Q: A tryptophan sits on a strand of the target, a GAD-like domain-containing protein from Actinomyces, and a 64-residue minibinder is modelled against it.

Target: MRMSKEEWHQGWLHATPEWVDANMDDLVEEGYAPMGVGHPVTQEHVGYFGGVLPASVLHLWRRFGFEGFGQGRWWFTDPFRWAPVVDAWLEGTPVPFPSQRWWCLARNATGDMELWGEVSGPALTVDPVMGWVRPHAGRAARMSDPVMRERLGATTLASPRRRTWTTTTRVCWWPTGPSSTWGCWGLTRSTG

Starting binder: SEDVLIRVFRNKKGEKLYNLVYYSKESDLVRLVIKDSKGKELERITVSKKDANKNIEKSVKKWQ

Here is the predicted structure of the unmutated complex.
Amino acid sequence: MRMSKEEWHQGWLHATPEWVDANMDDLVEEGYAPMGVGHPVTQEHVGYFGGVLPASVLHLWRRFGFEGFGQGRWWFTDPFRWAPVVDAWLEGTPVPFPSQRWWCLARNATGDMELWGEVSGPALTVDPVMGWVRPHAGRAARMSDPVMRERLGATTLASPRRRTWTTTTRVCWWPTGPSSTWGCWGLTRSTG
Amino acid sequence: SEDVLIRVFRNKKGEKLYNLVYYSKESDLVRLVIKDSKGKELERITVSKKDANKNIEKSVKKWQ
Repeated sequence: MRMSKEEWHQGWLHATPEWVDANMDDLVEEGYAPMGVGHPVTQEHVGYFGGVLPASVLHLWRRFGFEGFGQGRWWFTDPFRWAPVVDAWLEGTPVPFPSQRWWCLARNATGDMELWGEVSGPALTVDPVMGWVRPHAGRAARMSDPVMRERLGATTLASPRRRTWTTTTRVCWWPTGPSSTWGCWGLTRSTG
Repeated sequence: SEDVLIRVFRNKKGEKLYNLVYYSKESDLVRLVIKDSKGKELERITVSKKDANKNIEKSVKKWQ
């Protein structure tokens, strides 16, 4: 299961499935054990995303499904189920990328989301606590390199956004009331 | 080169507003722009990075 230094380097150079698995195995060993509560990837997911997302993402989806890890600290997110949340964040938002569809692939316990654009790849993250949508133009630029695209697929899922403060103290800074709750959407579903 | 951070919030009528924060590693200056959902610029200021957080909060409070 664990790769030697040389095997890891060669797997990294080529983004092999073994290297992809090793990234998740390392995360699980760090204490992000799968919870056993996820649902499996479906034929609809494979049919739509098979030409849209890197093979590394589909590989990990087949292995784990849309699973929670580390007692809810990190989630592989079902993009179809989270589409309304993504749409609510991005409708009208002046992101510096061409018009495209965006999908949430992963989220943490505070609701931070890793978004994958069908053209731009993993070029948007959302911090719902502060209300930030953060573009990553450098990640978008790497989508023209097929191996880098595969590596970024793997690391989007295997490299969680970690916060050093407890999730029980998370606060939405928007004004109180129904209109302010949209920025906290993921928190009511992913508190761990 | 210049990066952007986009803060999404709503006014009292529930309409989306955007606080765009333009910054770079090469400059101590940050440009803060408020836009509405139709792309109209409502406010623009330039401040130091040290003052950016308080001015972001001030602008959001003004337009909420």

How do they meet?

A: The binder's first strand pairs with that strand, its Ile6 and Val8 making backbone hydrogen bonds to target Val133 and Gly131. Binder Leu5, Arg7, Val21 and Ile56 surround the tryptophan, Trp132. All structures and binding effects here are predictions, and experiments might show otherwise.

Q: Binder Val4, in the first strand, rests against target Pro96 and Pro135. Is Val4Trp affinity-enhancing, affinity-reducing or neutral?

A: Strongly affinity-reducing, by prediction. The variant has no reliable placement, which suggests that an indole is too bulky beside these prolines.

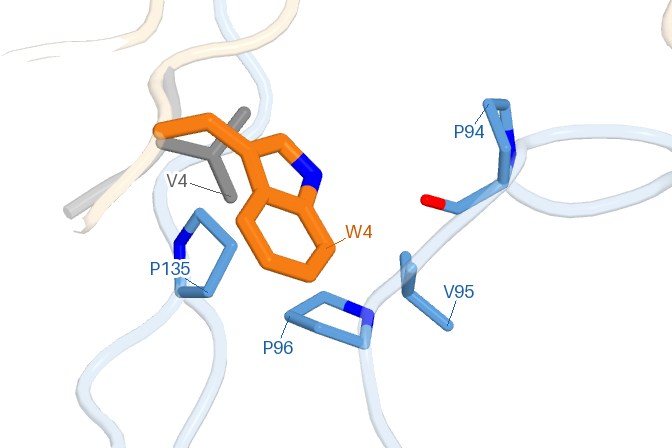
Val4Trp laid onto the earlier pose near target Pro96 and Pro135, with the old side chain gray, the new one orange and target residues blue. In every panel, a dashed line is a polar contact in that particular model; only those that persist from model to model count as bonds in the text.

Q: Binder Tyr23, in the second strand, hydrogen-bonds to target Arg134. Would Tyr23Trp mature affinity?

A: No, predicted affinity stays about flat. The new ring meets target Trp173 and Trp174, perhaps just offsetting the lost bond. The starting design remains the incumbent, the best so far.

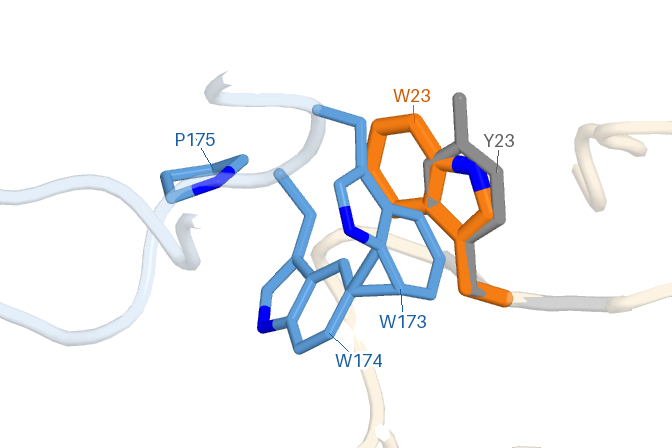
Tyr23Trp near target Trp173 and Trp174, with the old binder laid onto the new pose.

Q: On the same strand, Tyr18 lies against target Gly92, Thr93 and Pro94 and hydrogen-bonds to the backbone from Glu91 to Thr93. With Tyr18Phe, would the complex be more or less stable?

A: More stable in the model, so this becomes the incumbent. The ring keeps its packing without the hydroxyl's bonds, while binder Val21, Ala52 and Asn53 gain contacts with target Trp173. Losing the hydroxyl may let the binder settle differently.

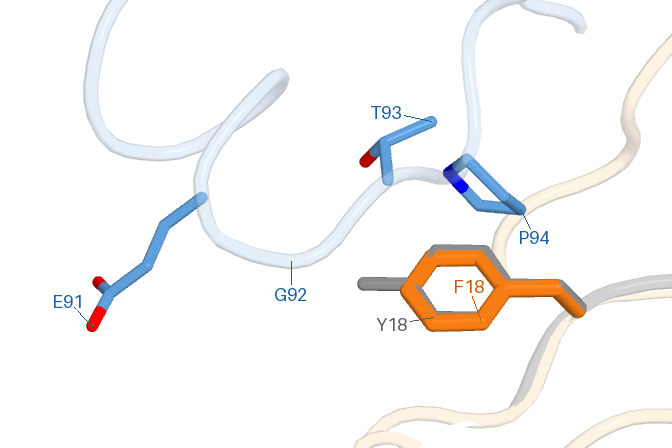
Tyr18Phe beside target Glu91 through Pro94, with the old binder laid onto the new pose.

Q: Binder Val8 touches target Trp89 while pairing with Gly131. Does Val8Thr tend to improve or spoil binding?

A: It is predicted to spoil it badly, leaving no trustworthy pose. Threonine has nearly valine's shape, so the likely cost is a polar hydroxyl in a nonpolar contact.

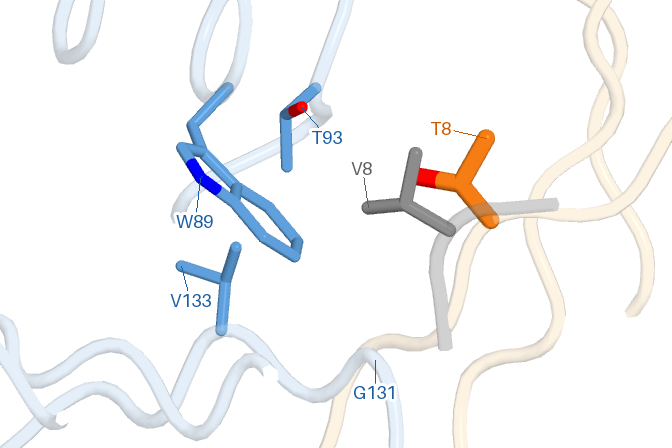
Val8Thr near target Trp89 and Gly131.

Q: Asn53, in the binder's helix, touches and hydrogen-bonds to target Trp173. How would you classify Asn53Gln?

A: Neutral for predicted affinity, and it is not kept. Glutamine meets target Trp185 instead, and binder Lys25 reaches target Pro175, apparently an even trade.

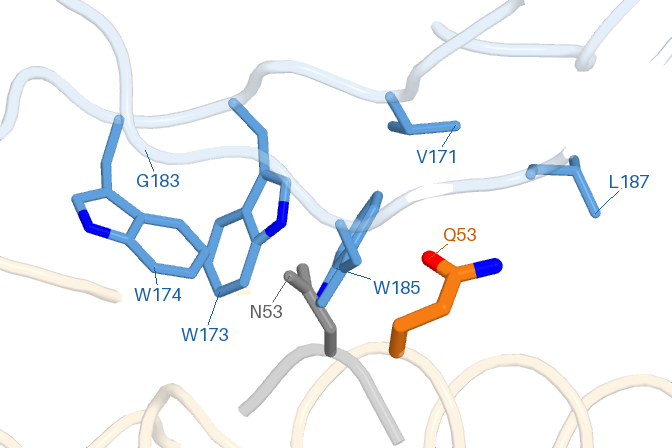
Asn53Gln near target Trp173 and Trp185.

Q: Ile56, also in that helix, contacts target Trp132 and Trp173. Is Ile56Phe an affinity-maturing substitution?

A: No, it erodes computed affinity. Phenylalanine keeps target Trp132 but exchanges Trp173 for Trp185, and binder Val21 loses Trp132. The larger ring may disturb the cluster.

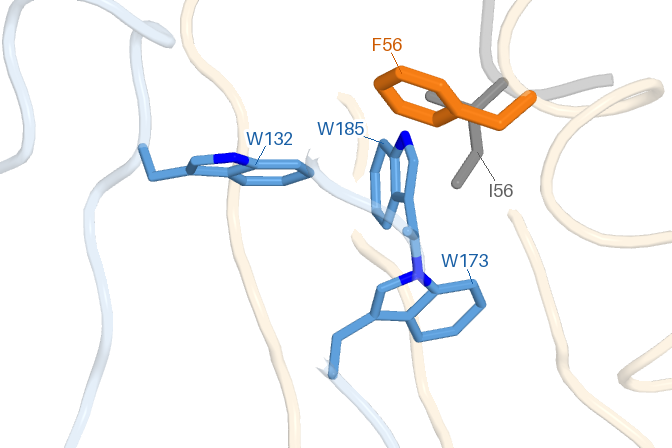
Ile56Phe among target Trp132, Trp173 and Trp185.

Q: Binder Ile6 pairs with target Val133 and nestles against Thr93, Pro94 and Val95. Would Ile6Leu make the complex more or less stable?

A: Much less stable, as modelled, with no dependable pose. These side chains are isomers, so branching next to the backbone probably matters, both for fit and for favoring a strand.

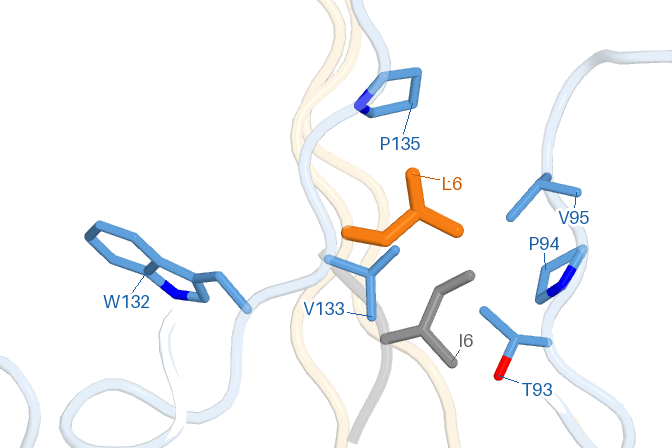
Ile6Leu near target Thr93, Pro94, Val95 and Val133.

Q: Binder Leu5 touches target Trp132, Arg134 and Trp173, and binder Ile56 shares both tryptophans. Do Leu5Arg and Ile56Tyr together improve or spoil binding?

A: They are expected to spoil it. The arginine still touches target Trp132 and Arg134 but brings like charges together, while the tyrosine only grazes Trp132. Both positions, and binder Asn53, lose target Trp173. Repulsion is plausible, though neither substitution is isolated.

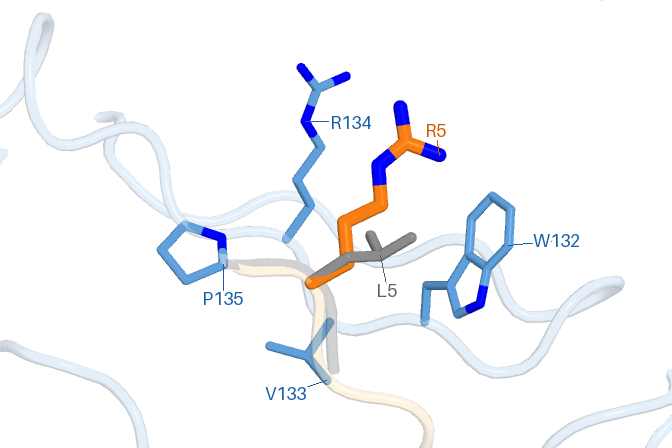
Leu5Arg near target Trp132 and Arg134, with the old binder laid onto the new pose.

Q: Binder Val30, in the third strand, and Glu57, in the helix, have no lasting target contact. How does the Val30Phe and Glu57Ala variant classify?

A: As strongly affinity-reducing in the prediction. Neither new residue engages the target, yet the binder shifts. Its Val4 trades target Pro96 for Pro135, its Val21 loses target Trp132, and its Tyr23 loses target Trp174. The effect seems indirect and could come from either substitution.

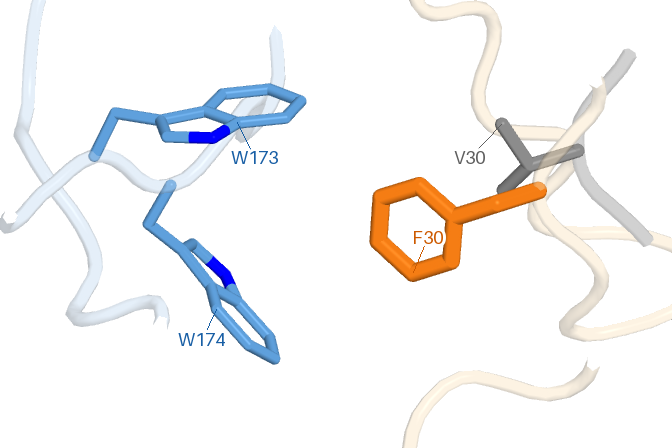
Val30Phe with target Trp173 and Trp174.

Q: Binder Lys16, in the second strand, hydrogen-bonds to the backbone of target Ala88 and Glu91. Would Lys16Ala mature affinity?

A: No, modelled affinity falls sharply. Alanine makes no steady contact, and binder Ala52 and Ile56 lose target Trp173 and Trp132, respectively. Lysine's amine probably anchors the binder at carbonyls near the end of the target's helix.

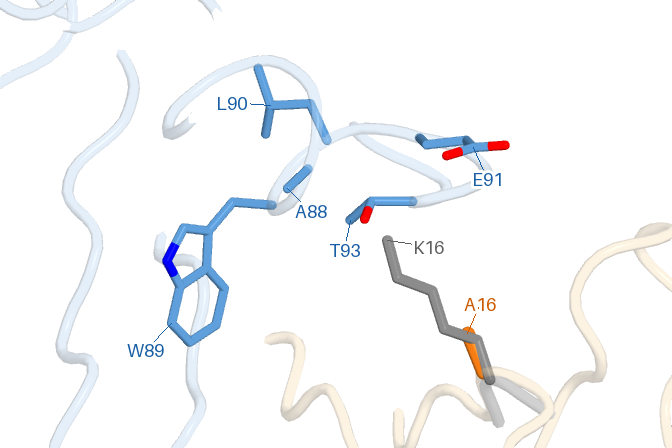
Lys16Ala near target Ala88 and Glu91.

Q: The incumbent's Val4 touches target Pro96. What would Val4Ala do to the complex's stability?

A: It is predicted to be far less stable. Alanine merely brushes target Pro135. Since tryptophan also fares badly, this position seems to need a medium-sized side chain.

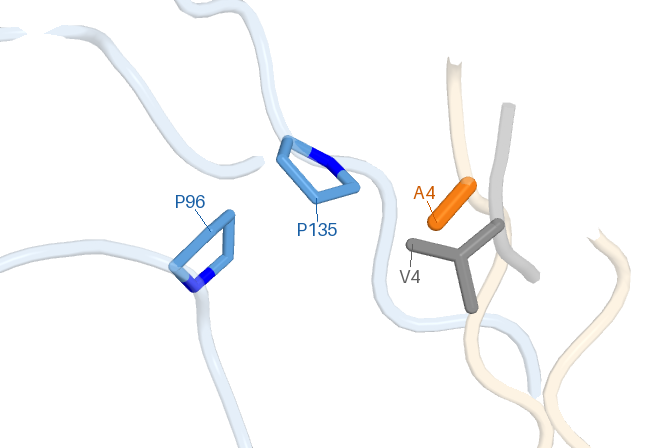
Val4Ala beside target Pro96 and Pro135.

Q: Binder Glu26, in a loop, and Val33, in the third strand, make no consistent target contact. Do Glu26Lys and Val33Ile tend to improve or spoil binding?

A: They improve predicted binding, and both join the incumbent. Neither engages the target, and binder Lys49 and Asn53 lose packing against target Trp174 and Trp173, respectively. The contacts do not explain the gain.

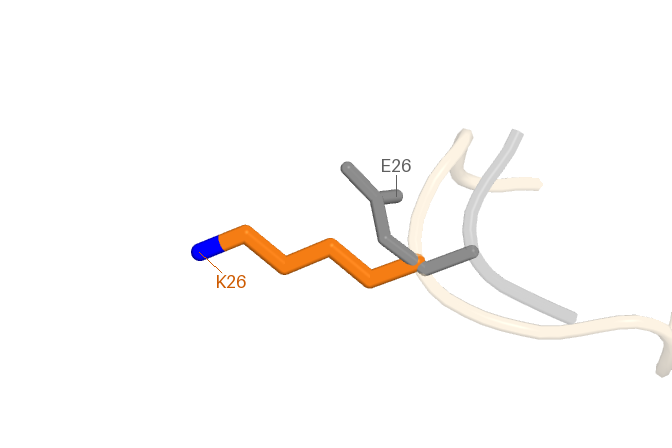
Glu26Lys, with no target residue close enough to draw.

Q: Binder Asn53 now lies against target Trp174 and Trp185. Is Asn53Gln enhancing, reducing or neutral in this setting?

A: Affinity-reducing, as computed. Glutamine retains only Trp185. Its earlier neutrality suggests that the effect depends on how the helix sits.

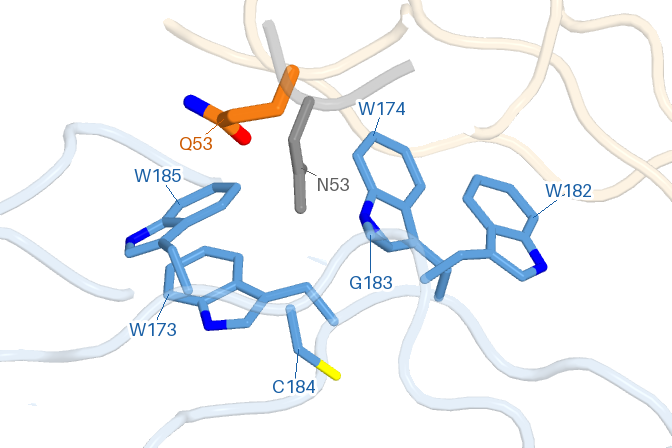
Asn53Gln near target Trp174 and Trp185.

Q: Starting from those same contacts, would Asn53Phe count as affinity-maturing?

A: No, it greatly erodes predicted affinity. The ring leaves both tryptophans for target Trp182 and Gly183, possibly because it cannot fit where asparagine does.

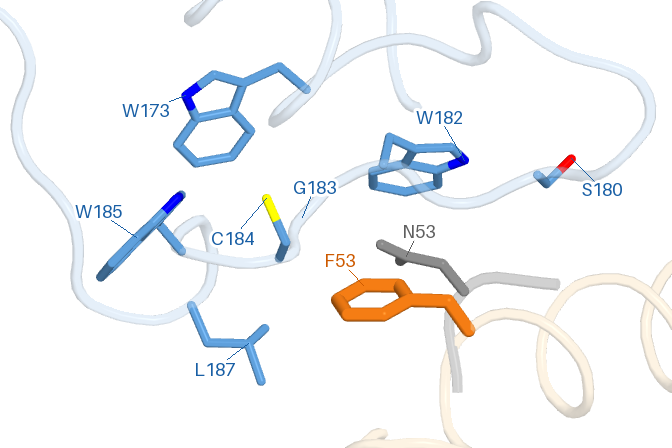
Asn53Phe near target Trp182 and Gly183.

Q: Binder Ile6 still contacts target Thr93 through Val95 and pairs with Val133. Would Ile6Leu leave this incumbent's complex more or less stable?

A: Far less stable in the model. Again no convincing pose emerges, supporting the inference that isoleucine's shape matters.

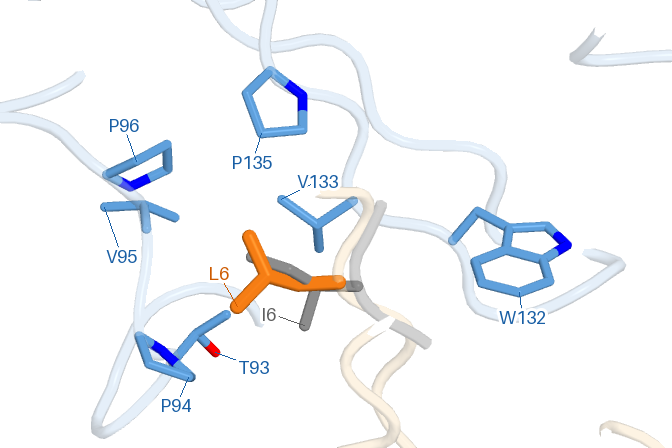
Ile6Leu laid onto the earlier pose near target Thr93 through Pro96 and Val133.

Q: Binder Asn19, in the second strand, just grazes target Trp132. Does Asn19Leu improve or spoil binding?

A: It is predicted to improve it and is carried forward. Leucine's contact is equally faint, so it offers little explanation. Leucine may simply suit a strand better than asparagine does.

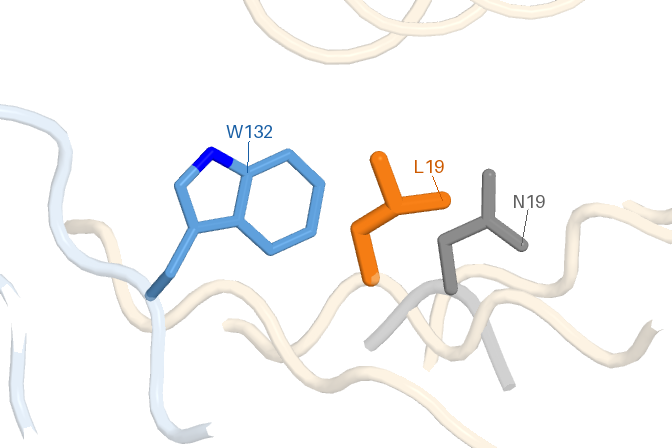
Asn19Leu beside target Trp132.

Q: Binder Leu17, on that strand, has no steady partner, and binder Asn53 now hydrogen-bonds to target Trp173. How would you classify Leu17Met with Asn53Gln?

A: Neutral for computed affinity, so the incumbent stays. Methionine finds no partner, and glutamine moves to target Trp182. Binder Tyr23, Val30 and Lys49 lose target Trp173, perhaps balanced by Tyr23 reaching target Trp174 and binder Lys16 bonding to target Trp89's backbone.

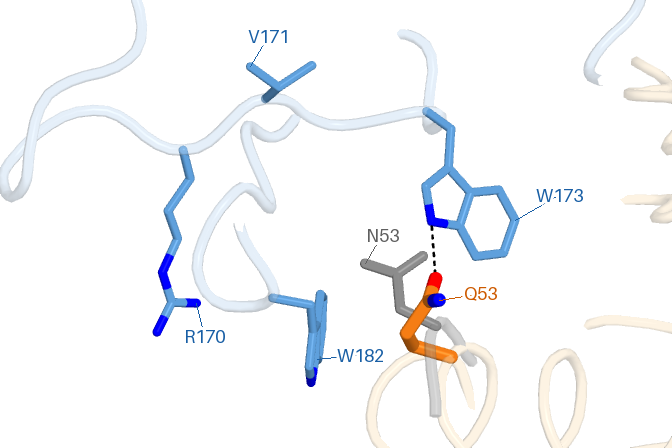
Asn53Gln near target Trp173 and Trp182.

Q: Which design is best overall?

A: The one carrying Tyr18Phe, Asn19Leu, Glu26Lys and Val33Ile. Its predicted binding is far better than the starting design's, and its interface is confidently modelled.

Final binder: SEDVLIRVFRNKKGEKLFLLVYYSKKSDLVRLIIKDSKGKELERITVSKKDANKNIEKSVKKWQ

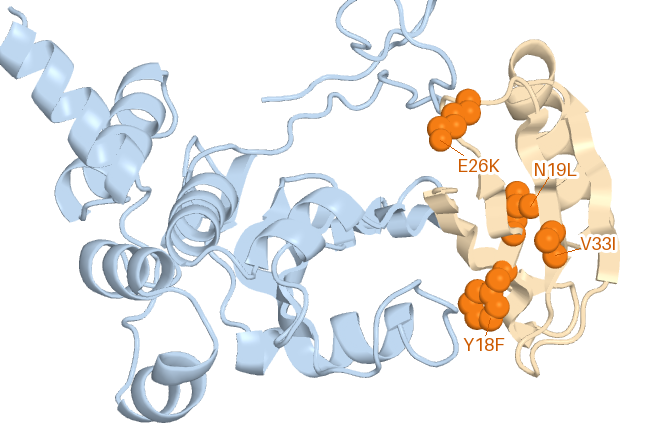
The final complex, with the target pale blue, the binder pale orange and side chains that differ from the start as orange spheres.

Q: What does this target want from a binder?

A: The predictions favor a strand paired with target Gly131 and Val133 and bearing nonpolar, beta-branched side chains: Val4 against target Pro96, Ile6 against target Thr93 through Val95, and Val8 against target Trp89. Alongside, they favor binder Lys16 bonding to the target backbone and Phe18 lying on the loop around target Pro94.

Binder Leu5, Arg7, Val21 and Ile56 cover target Trp132. Target Trp173 gathers binder Val21, Tyr23, Val30, Lys49, Ala52 and Ile56, plus a hydrogen bond from Asn53, where neither larger replacement helps. Binder Leu19 and the Lys26 and Ile33 pair are favored despite little or no direct contact.

The predictions argue against resizing binder Val4, rebranching Ile6, making Val8 polar or trimming Lys16, and against aromatic rings at binder positions 53 and 56. Positive charge near target Arg134 and extra bulk at binder position 30 are also suspect, though each appears only in a paired substitution.